The target was a DUF6916 domain-containing protein.

Target sequence: MSTWFEADDFSALVGDPFEVVLPDGAVFALTLDEVAVRDAVGGAGPDGTQRRQFSLLFSGPATPVLEQATWTVRHAGLGETALFLVPIGPRDDRMRYEAAFA

Starting nanobody, numbered sequentially along its chain: QVQLVETGGGLVQPGGSLRLSCTASGFTDGEETSNWVRQAPGKGLEWLSSINDEYGRKTYADSVKGRFTISRDNAKNTLYLQMNSLQPDDTAVYFCARRDIDEDYDFRFYWGQGTQVTVSS

Co-folded model of the target and the binder:
């Protein structure tokens, strides 16, 4: 059974480390900085229920920059999941990324 | 105001084809890379394909390479995804997506309400 995430699944995780698993087996560290909930309602989930669209905003090292792609991401409490990460620009000597949930 | 509107989804049998369309309005940045992504039940967005509108370079995820074709009609500001050889695992809500600058001087990723594609016998 696939996990259906909502914004509240991540609210308590702000400040937590997440790890991107790179092809060479190394990990790329991210910090979850924000859960941004949108006013729009996304598509129906597995049960036909809808959720608000939201994004997870992460920061990581200024360099190297992860290319825009779907990556395997790990969190100690959530396990592994695939996230489409988009680099959205540097701030405060860190690179920022967005993962969107429709 | 930024808008992306996806159309063309529906129910199709395995092996079938669909063409999705996306119209975009309200974007202010000069970035011209446009994307197709999808969300299967219980998952986040999965990247499928991109087209760099300035240079026309097309890229595809391995899972769809050879079956899906991205294209763009710049005169109509419309992005297309031709999907062939569809299988049940392609069932998802499909979105077009692109970046724009938000009020905090950050690029933000935008997508519409999506269009449902269901592949079932």
């Amino acid at each position: 059974m696939s996990t259906w995430f909502e914004a509240d699944d991540f609210s308590a995780l702000v400040g937590d480390p997440f790890e991107v698993v790179l092809p060479d087996g190394a990990v790329f560290a991210l910090t979850l900085d924000e859960v941004a909930v949108r006013d729009a309602v996304g598509g129906a989930g597995p049960d036909g229920t809808q959720r608000r669209q939201f994004s997870l905003l992460f920061s990581g090292p200024a360099t190297p920059v992860l290319e825009q792609a779907t990556w395997t991401v790990r969190h100690a409490g959530l396990g592994e999941t695939a996230l489409f990460l988009v680099p959205i620009g540097p701030r405060d000597d860190r690179m920022r990324y967005e993962a969107a949930f429709a | 105001q930024v808008q992306l509107v996806e159309t063309g989804g529906g129910l199709v049998q395995p092996g079938g084809s669909l063409r999705l369309s996306c119209t975009a309005s309200g974007f202010t940045d000069g970035e011209e890379t446009s994307n197709w992504v999808r969300q299967a039940p219980g998952k986040g967005l999965e990247w499928l394909s991109s087209i760099n509108d300035e240079y026309g370079r097309k890229t595809y995820a391995d899972s769809v390479k050879g079956r899906f074709t991205i294209s763009r009609d710049n005169a109509k500001n419309t992005l297309y995804l031709q999907m062939n050889s569809l299988q049940p695992d392609d069932t998802a809500v499909y979105f077009c997506a692109r970046r724009d600058i938000d009020e905090d001087y950050d690029f933000r990723f935008y997508w519409g309400q999506g269009t449902q594609v269901t592949v079932s016998s």

Nothing here was measured; all structures and outcomes are computed predictions.

The first variant carried Phe107Asn in the binder's CDR3 loop, where the phenylalanine ring had rested against target Ile88. The mutation was computed to be unfavorable, and the starting design remained the reference, the best design so far and the basis for the next variant. The model could not place the variant on the target with confidence. A small polar amide was probably a poor substitute for a ring covering a hydrophobic side chain.

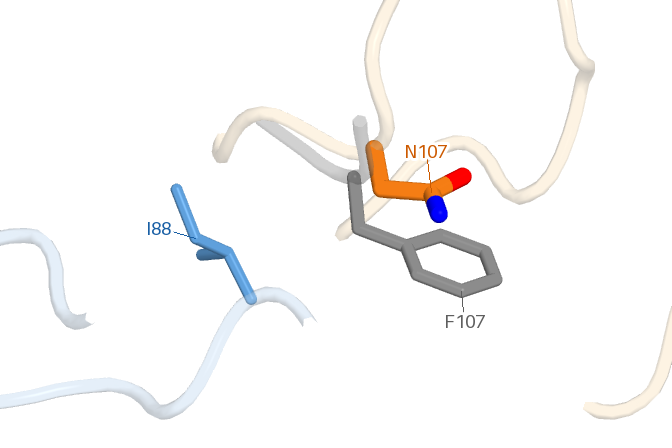
Phe107Asn beside target Ile88, with the old side chain in gray, the new one in orange and the target in blue. These views use one predicted model apiece and draw its polar contacts as dashes; a bond that most other predictions lack is treated as absent in the text.

Phe109Leu, also in CDR3, replaced a ring that touched target Phe84, Val86, Glu98 and Ala100, at a position whose backbone hydrogen-bonded to target Arg38 and Glu98. It was predicted to boost binding, and this variant became the reference. Leucine kept both hydrogen bonds, while its packing narrowed to target Val86. The smaller hydrophobic side chain may have let the backbone settle more comfortably against its partners.

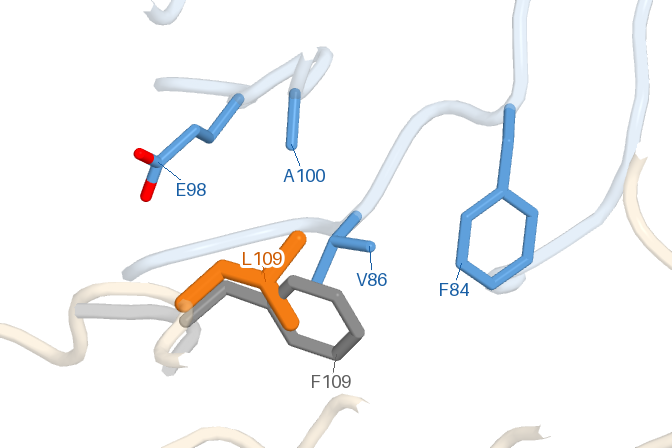
Phe109Leu with target Phe84, Val86, Glu98 and Ala100.

Ile101Arg altered a CDR3 residue with no steady contact to the target. By the model, the variant was more likely to bind, so Arg101 joined Leu109 in the reference. Arginine found no lasting partner either, leaving the gain unexplained by contacts.

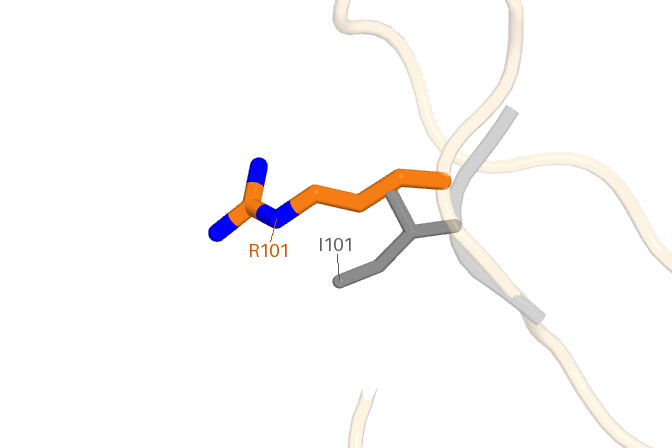
Ile101Arg, with no target residue near enough to be drawn.

Phe107Asn was then made in this reference, where Phe107 both touched target Ile88 and shared a backbone-to-backbone hydrogen bond with it. The mutation was predicted to diminish binding sharply and was not kept. No reliable binding geometry emerged. Asparagine could in principle make the same backbone bond, which suggested that the ring helped hold this stretch of the loop in place.

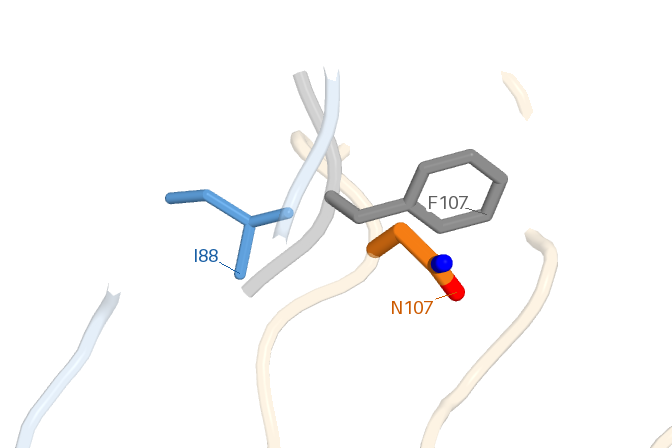
Phe107Asn next to target Ile88.

Leu109His replaced a leucine that now lay against target Val86 and Glu98, its backbone still bonded to target Arg38 and Glu98. This was computed to be strongly unfavorable, and leucine stayed. The model gave no trustworthy complex. Since phenylalanine had been accommodated here, the polarity of the imidazole was a likelier problem than its size.

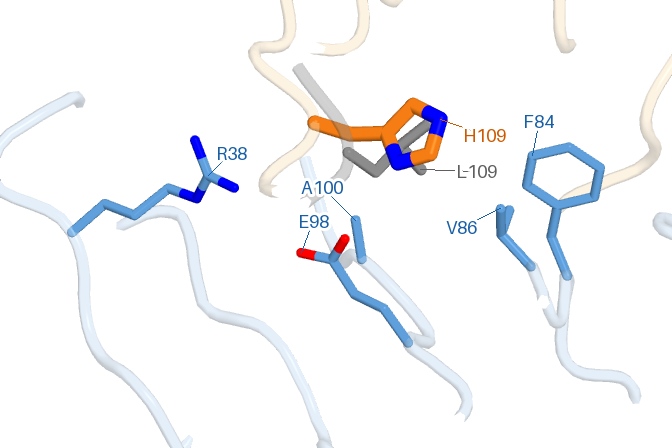
Leu109His among target Arg38, Phe84, Val86, Glu98 and Ala100.

In CDR1, Thr28Ser removed a methyl group from a residue without a persistent target contact. Predicted binding was essentially unchanged, and the reference kept threonine. Ser28 likewise made no steady contact. Elsewhere, binder Tyr105 came to touch target Leu57, with no evident benefit.

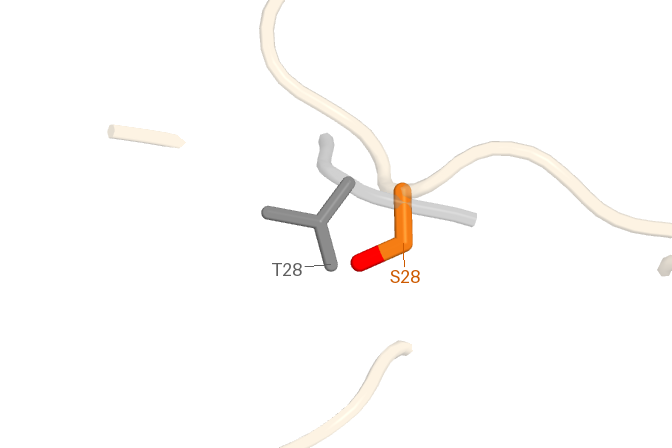
Thr28Ser, with no target residue close enough to show.

Glu31Asp shortened an acidic CDR1 side chain that also lacked a steady partner on the target. It was computed to be about neutral and was not carried forward. Aspartate preserved the charge and gained no contact, so the interface probably registered little difference.

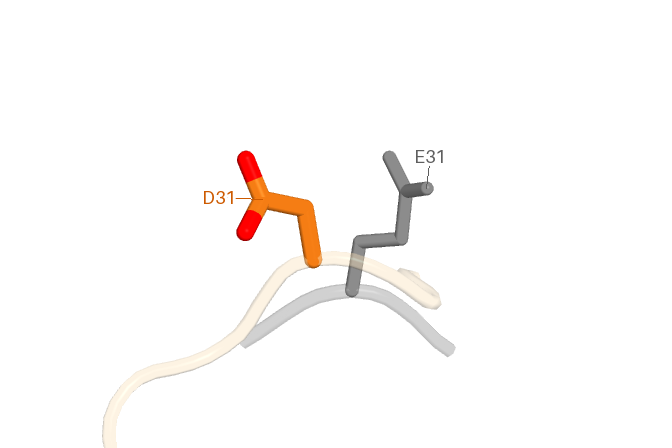
Glu31Asp, with no target residue within drawing range.

Leu109Pro returned to the leucine that contacted target Val86 and Glu98 and made backbone hydrogen bonds to target Arg38 and Glu98. The model rated this variant far less likely to bind, and it was dropped. Its position on the target was uncertain. Proline lacks an amide hydrogen and restricts the main chain, either of which could have disrupted those bonds.

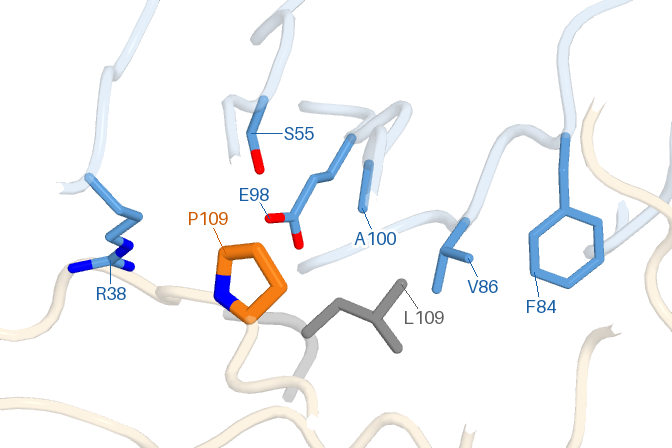
Leu109Pro with target Arg38, Ser55, Phe84, Val86, Glu98 and Ala100.

The next variant combined Asp104Ser, at a CDR3 position without steady target contact, with Leu109Phe, which restored the original ring in place of the leucine lying against target Val86 and Glu98. Together they were predicted to diminish binding greatly, and neither was retained. Ser104 found no partner. Phe109 touched target Phe84, Val86 and Ala100 and kept the backbone bond to target Arg38, but lost the one to Glu98. Binder Arg108 also lost its packing and salt bridge with that glutamate, and binder Phe107 its backbone bond to target Ile88. The bulkier ring may have displaced this segment, consistent with the earlier preference for leucine, although Asp104Ser could have contributed.

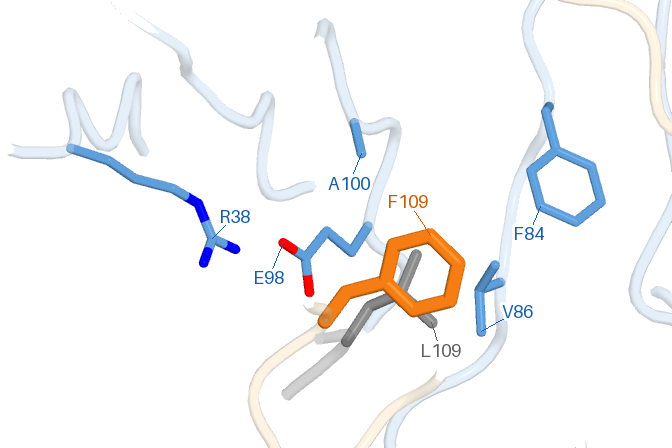
Leu109Phe with target Arg38, Phe84, Val86, Glu98 and Ala100.

Asn35Gln and Asp106Thr were introduced together. Asn35, in CDR1, had hydrogen-bonded to target Gln68, while Asp106, in CDR3, had formed salt bridges with target Arg91 and Arg96. The pair was computed to be highly unfavorable, and the reference stood. No dependable complex was obtained. Losing the negative charge facing the arginines was a plausible cause, but could not be separated from lengthening the amide at position 35.

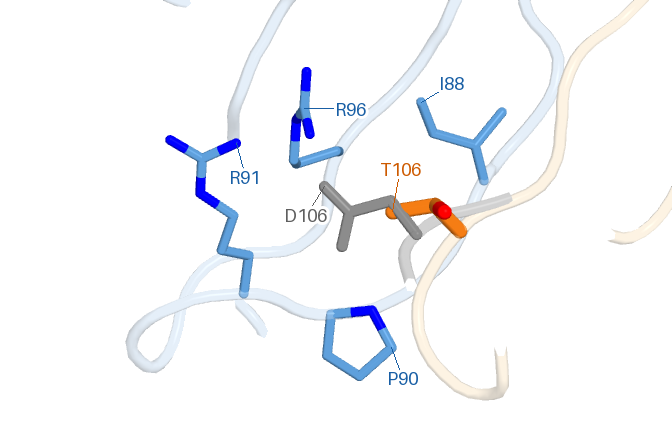
Asp106Thr near target Ile88, Pro90, Arg91 and Arg96.

Another variant paired Asn35Thr with Phe107Val, changing both the hydrogen-bond partner of target Gln68 and the ring on target Ile88. It was much less likely to bind, by the model, and was set aside. Its placement remained unresolved. Valine may have covered the isoleucine poorly, or threonine may have fallen short of the glutamine; neither mutation was tested alone.

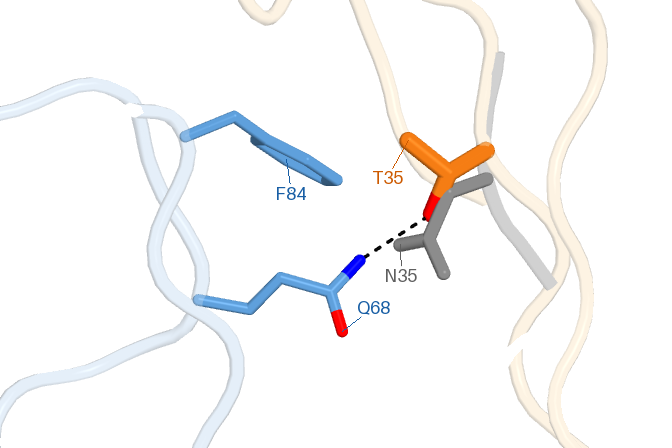
Asn35Thr with target Gln68 and Phe84.

Arg108Tyr replaced a CDR3 arginine that lay against target Leu57 and Glu98 and formed a salt bridge with the latter, while sitting close to the like charge of target Arg38. The mutation was predicted to diminish binding severely, so arginine remained. The model settled on no convincing arrangement. The salt bridge presumably outweighed any repulsion, though a rigid ring might also have fitted badly.

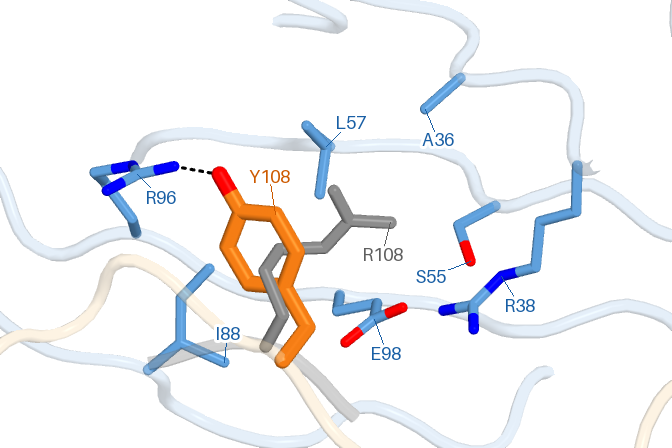
Arg108Tyr amid target residues including Arg38, Leu57 and Glu98.

Leu109Asp put a carboxylate where leucine had touched target Val86 and Glu98. Computed to be very unfavorable, it was not adopted. No new contacts could be assigned with confidence. A charge beside both a hydrophobic patch and a glutamate would probably have been costly to strip of water, as well as electrostatically repelled.

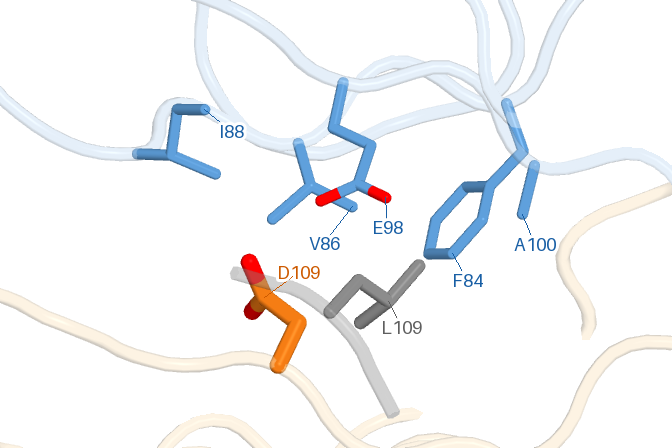
Leu109Asp laid onto the reference's pose, with target Phe84, Val86, Ile88, Glu98 and Ala100.

Arg99Val and Phe107Tyr came together in CDR3. Arg99 had hydrogen-bonded to the backbone of target Pro87, and Phe107 had met target Ile88 through both packing and a backbone bond. The combination was predicted to boost binding greatly and became the reference. Val99 and Tyr107 both rested against target Ile88, although the earlier hydrogen bonds at these positions were gone.

The changes extended beyond the loop. Binder Asn35 now touched target Phe84, and binder Ser50 replaced it as the hydrogen-bond partner of target Gln68. Binder Trp47 gained contact with target Ala69, while binder Gln39 lost its hydrogen bond to target Arg51. Exchanging a long charged side chain for a compact hydrophobic one, while keeping a ring at 107, may have allowed a closer nonpolar fit. Neither mutation could be credited separately.

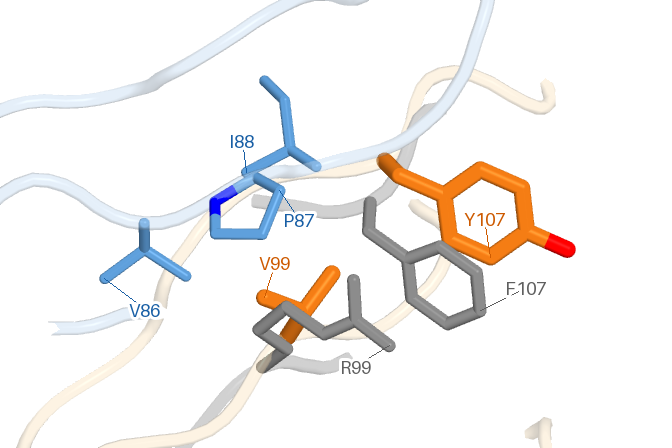
Arg99Val and Phe107Tyr with target Val86, Pro87 and Ile88.

Tyr107Ile exchanged the ring on target Ile88 for a branched aliphatic side chain. By the model, this variant was far less likely to bind, and tyrosine was kept. No well-defined complex resulted. Hydrophobicity alone was apparently insufficient here, and the broad, flat face of an aromatic ring seemed to matter.

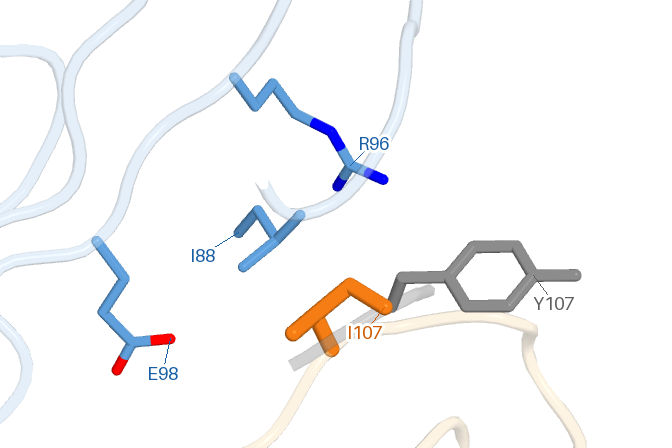
Tyr107Ile with target Ile88, Arg96 and Glu98.

Gly30Asp, at a CDR1 position with no steady target contact, was combined with Arg57Ser, at a CDR2 arginine that formed a salt bridge with target Glu67. The result was computed to be strongly unfavorable, leaving the reference unchanged. Neither new residue engaged the target. Binder Asn35 returned to target Gln68, both it and binder Leu45 lost contact with target Phe84, and binder Trp47 lost contact with target Ala69. The salt bridge may have helped seat this face of the nanobody, but replacing a flexible glycine could also have disturbed CDR1.

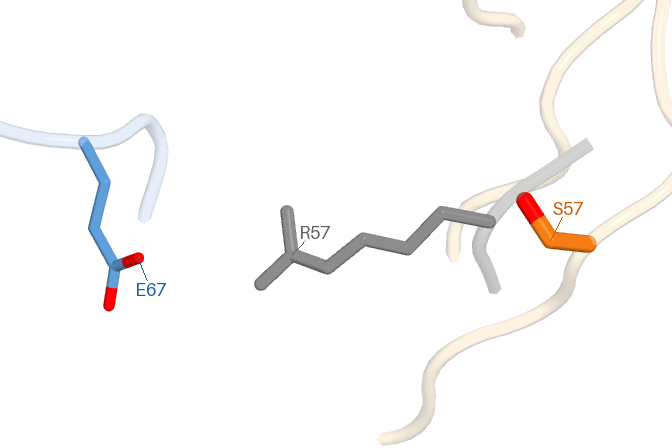
Arg57Ser beside target Glu67.

Asn35Gln was next paired with Leu109Met. Both original residues touched target Phe84, and the leucine also contacted target Val86 and Glu98 while retaining its backbone hydrogen bonds. The mutations were predicted to diminish binding steeply and were discarded. The variant could not be positioned reliably. Two longer side chains might have crowded the same patch, but their separate effects were unknown.

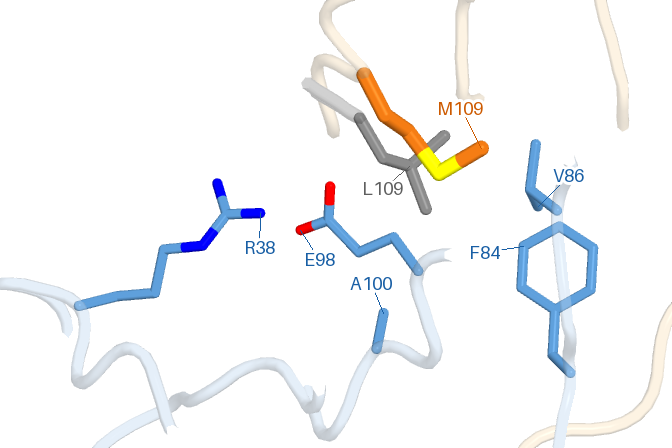
Leu109Met laid onto the reference's pose, with target Arg38, Phe84, Val86, Glu98 and Ala100.

Ser50Thr and Tyr107Leu changed, respectively, a CDR2 serine that touched and hydrogen-bonded to target Gln68, and the ring on target Ile88. The model judged the variant much less likely to bind, and the reference held. Thr50 kept the hydrogen bond without the packing, and Leu107 still reached the isoleucine. Binder Asn35 regained its bond to target Gln68, but binder Leu45 lost contact with target Phe84 and binder Arg57 lost its salt bridge to target Glu67. This fitted an aromatic preference at 107, although threonine's extra methyl group might also have shifted the interface.

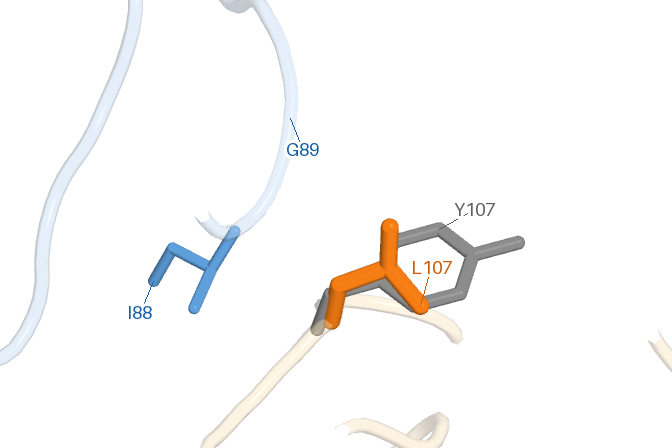
Tyr107Leu with target Ile88 and Gly89.

The best design overall carried Arg99Val, Ile101Arg, Phe107Tyr and Phe109Leu. By the model, it was far more likely to bind than the starting nanobody, and its interface was predicted with confidence.

Final sequence: QVQLVETGGGLVQPGGSLRLSCTASGFTDGEETSNWVRQAPGKGLEWLSSINDEYGRKTYADSVKGRFTISRDNAKNTLYLQMNSLQPDDTAVYFCARVDRDEDYDYRLYWGQGTQVTVSS

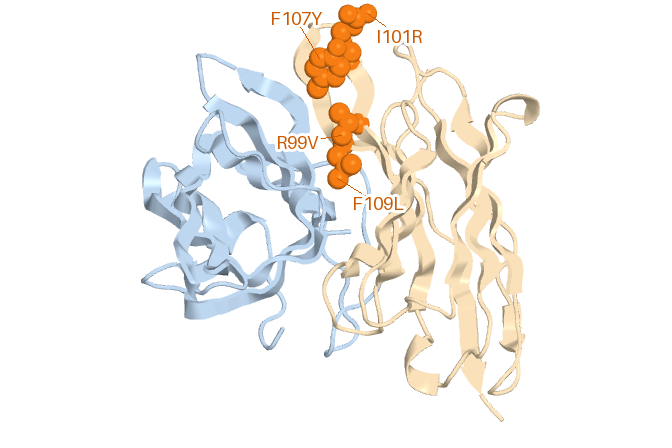
The final complex, with the target in pale blue, the binder in pale orange and the side chains that differ from the start as orange spheres.

The predictions favored a binder that covered the target's hydrophobic Phe84, Val86 and Ile88 and met nearby charges with opposite ones. In CDR3, this meant leucine at 109, with its backbone bonded to target Arg38 and Glu98, and an aromatic ring at 107, best as tyrosine together with Val99. Binder Arg108 paired with target Glu98. Binder Asp106 and Arg57 paired with target Arg91 and Glu67, respectively, though their importance was inferred only from double mutations. Arginine was preferred to isoleucine at binder position 101 for no visible reason.

Outside CDR3, the binder's small Asn35 and Ser50 fitted against target Phe84 and Gln68, respectively. Framework residues Val37, Leu45 and Trp47 also gathered around target Phe84, while binder Gln39, Phe95 and Trp111 met target Ala102; these framework positions were never varied. The predictions argued against polar or charged side chains, proline or a return to phenylalanine at 109, against giving up the ring at 107, and against removing the charged partners of the salt bridges.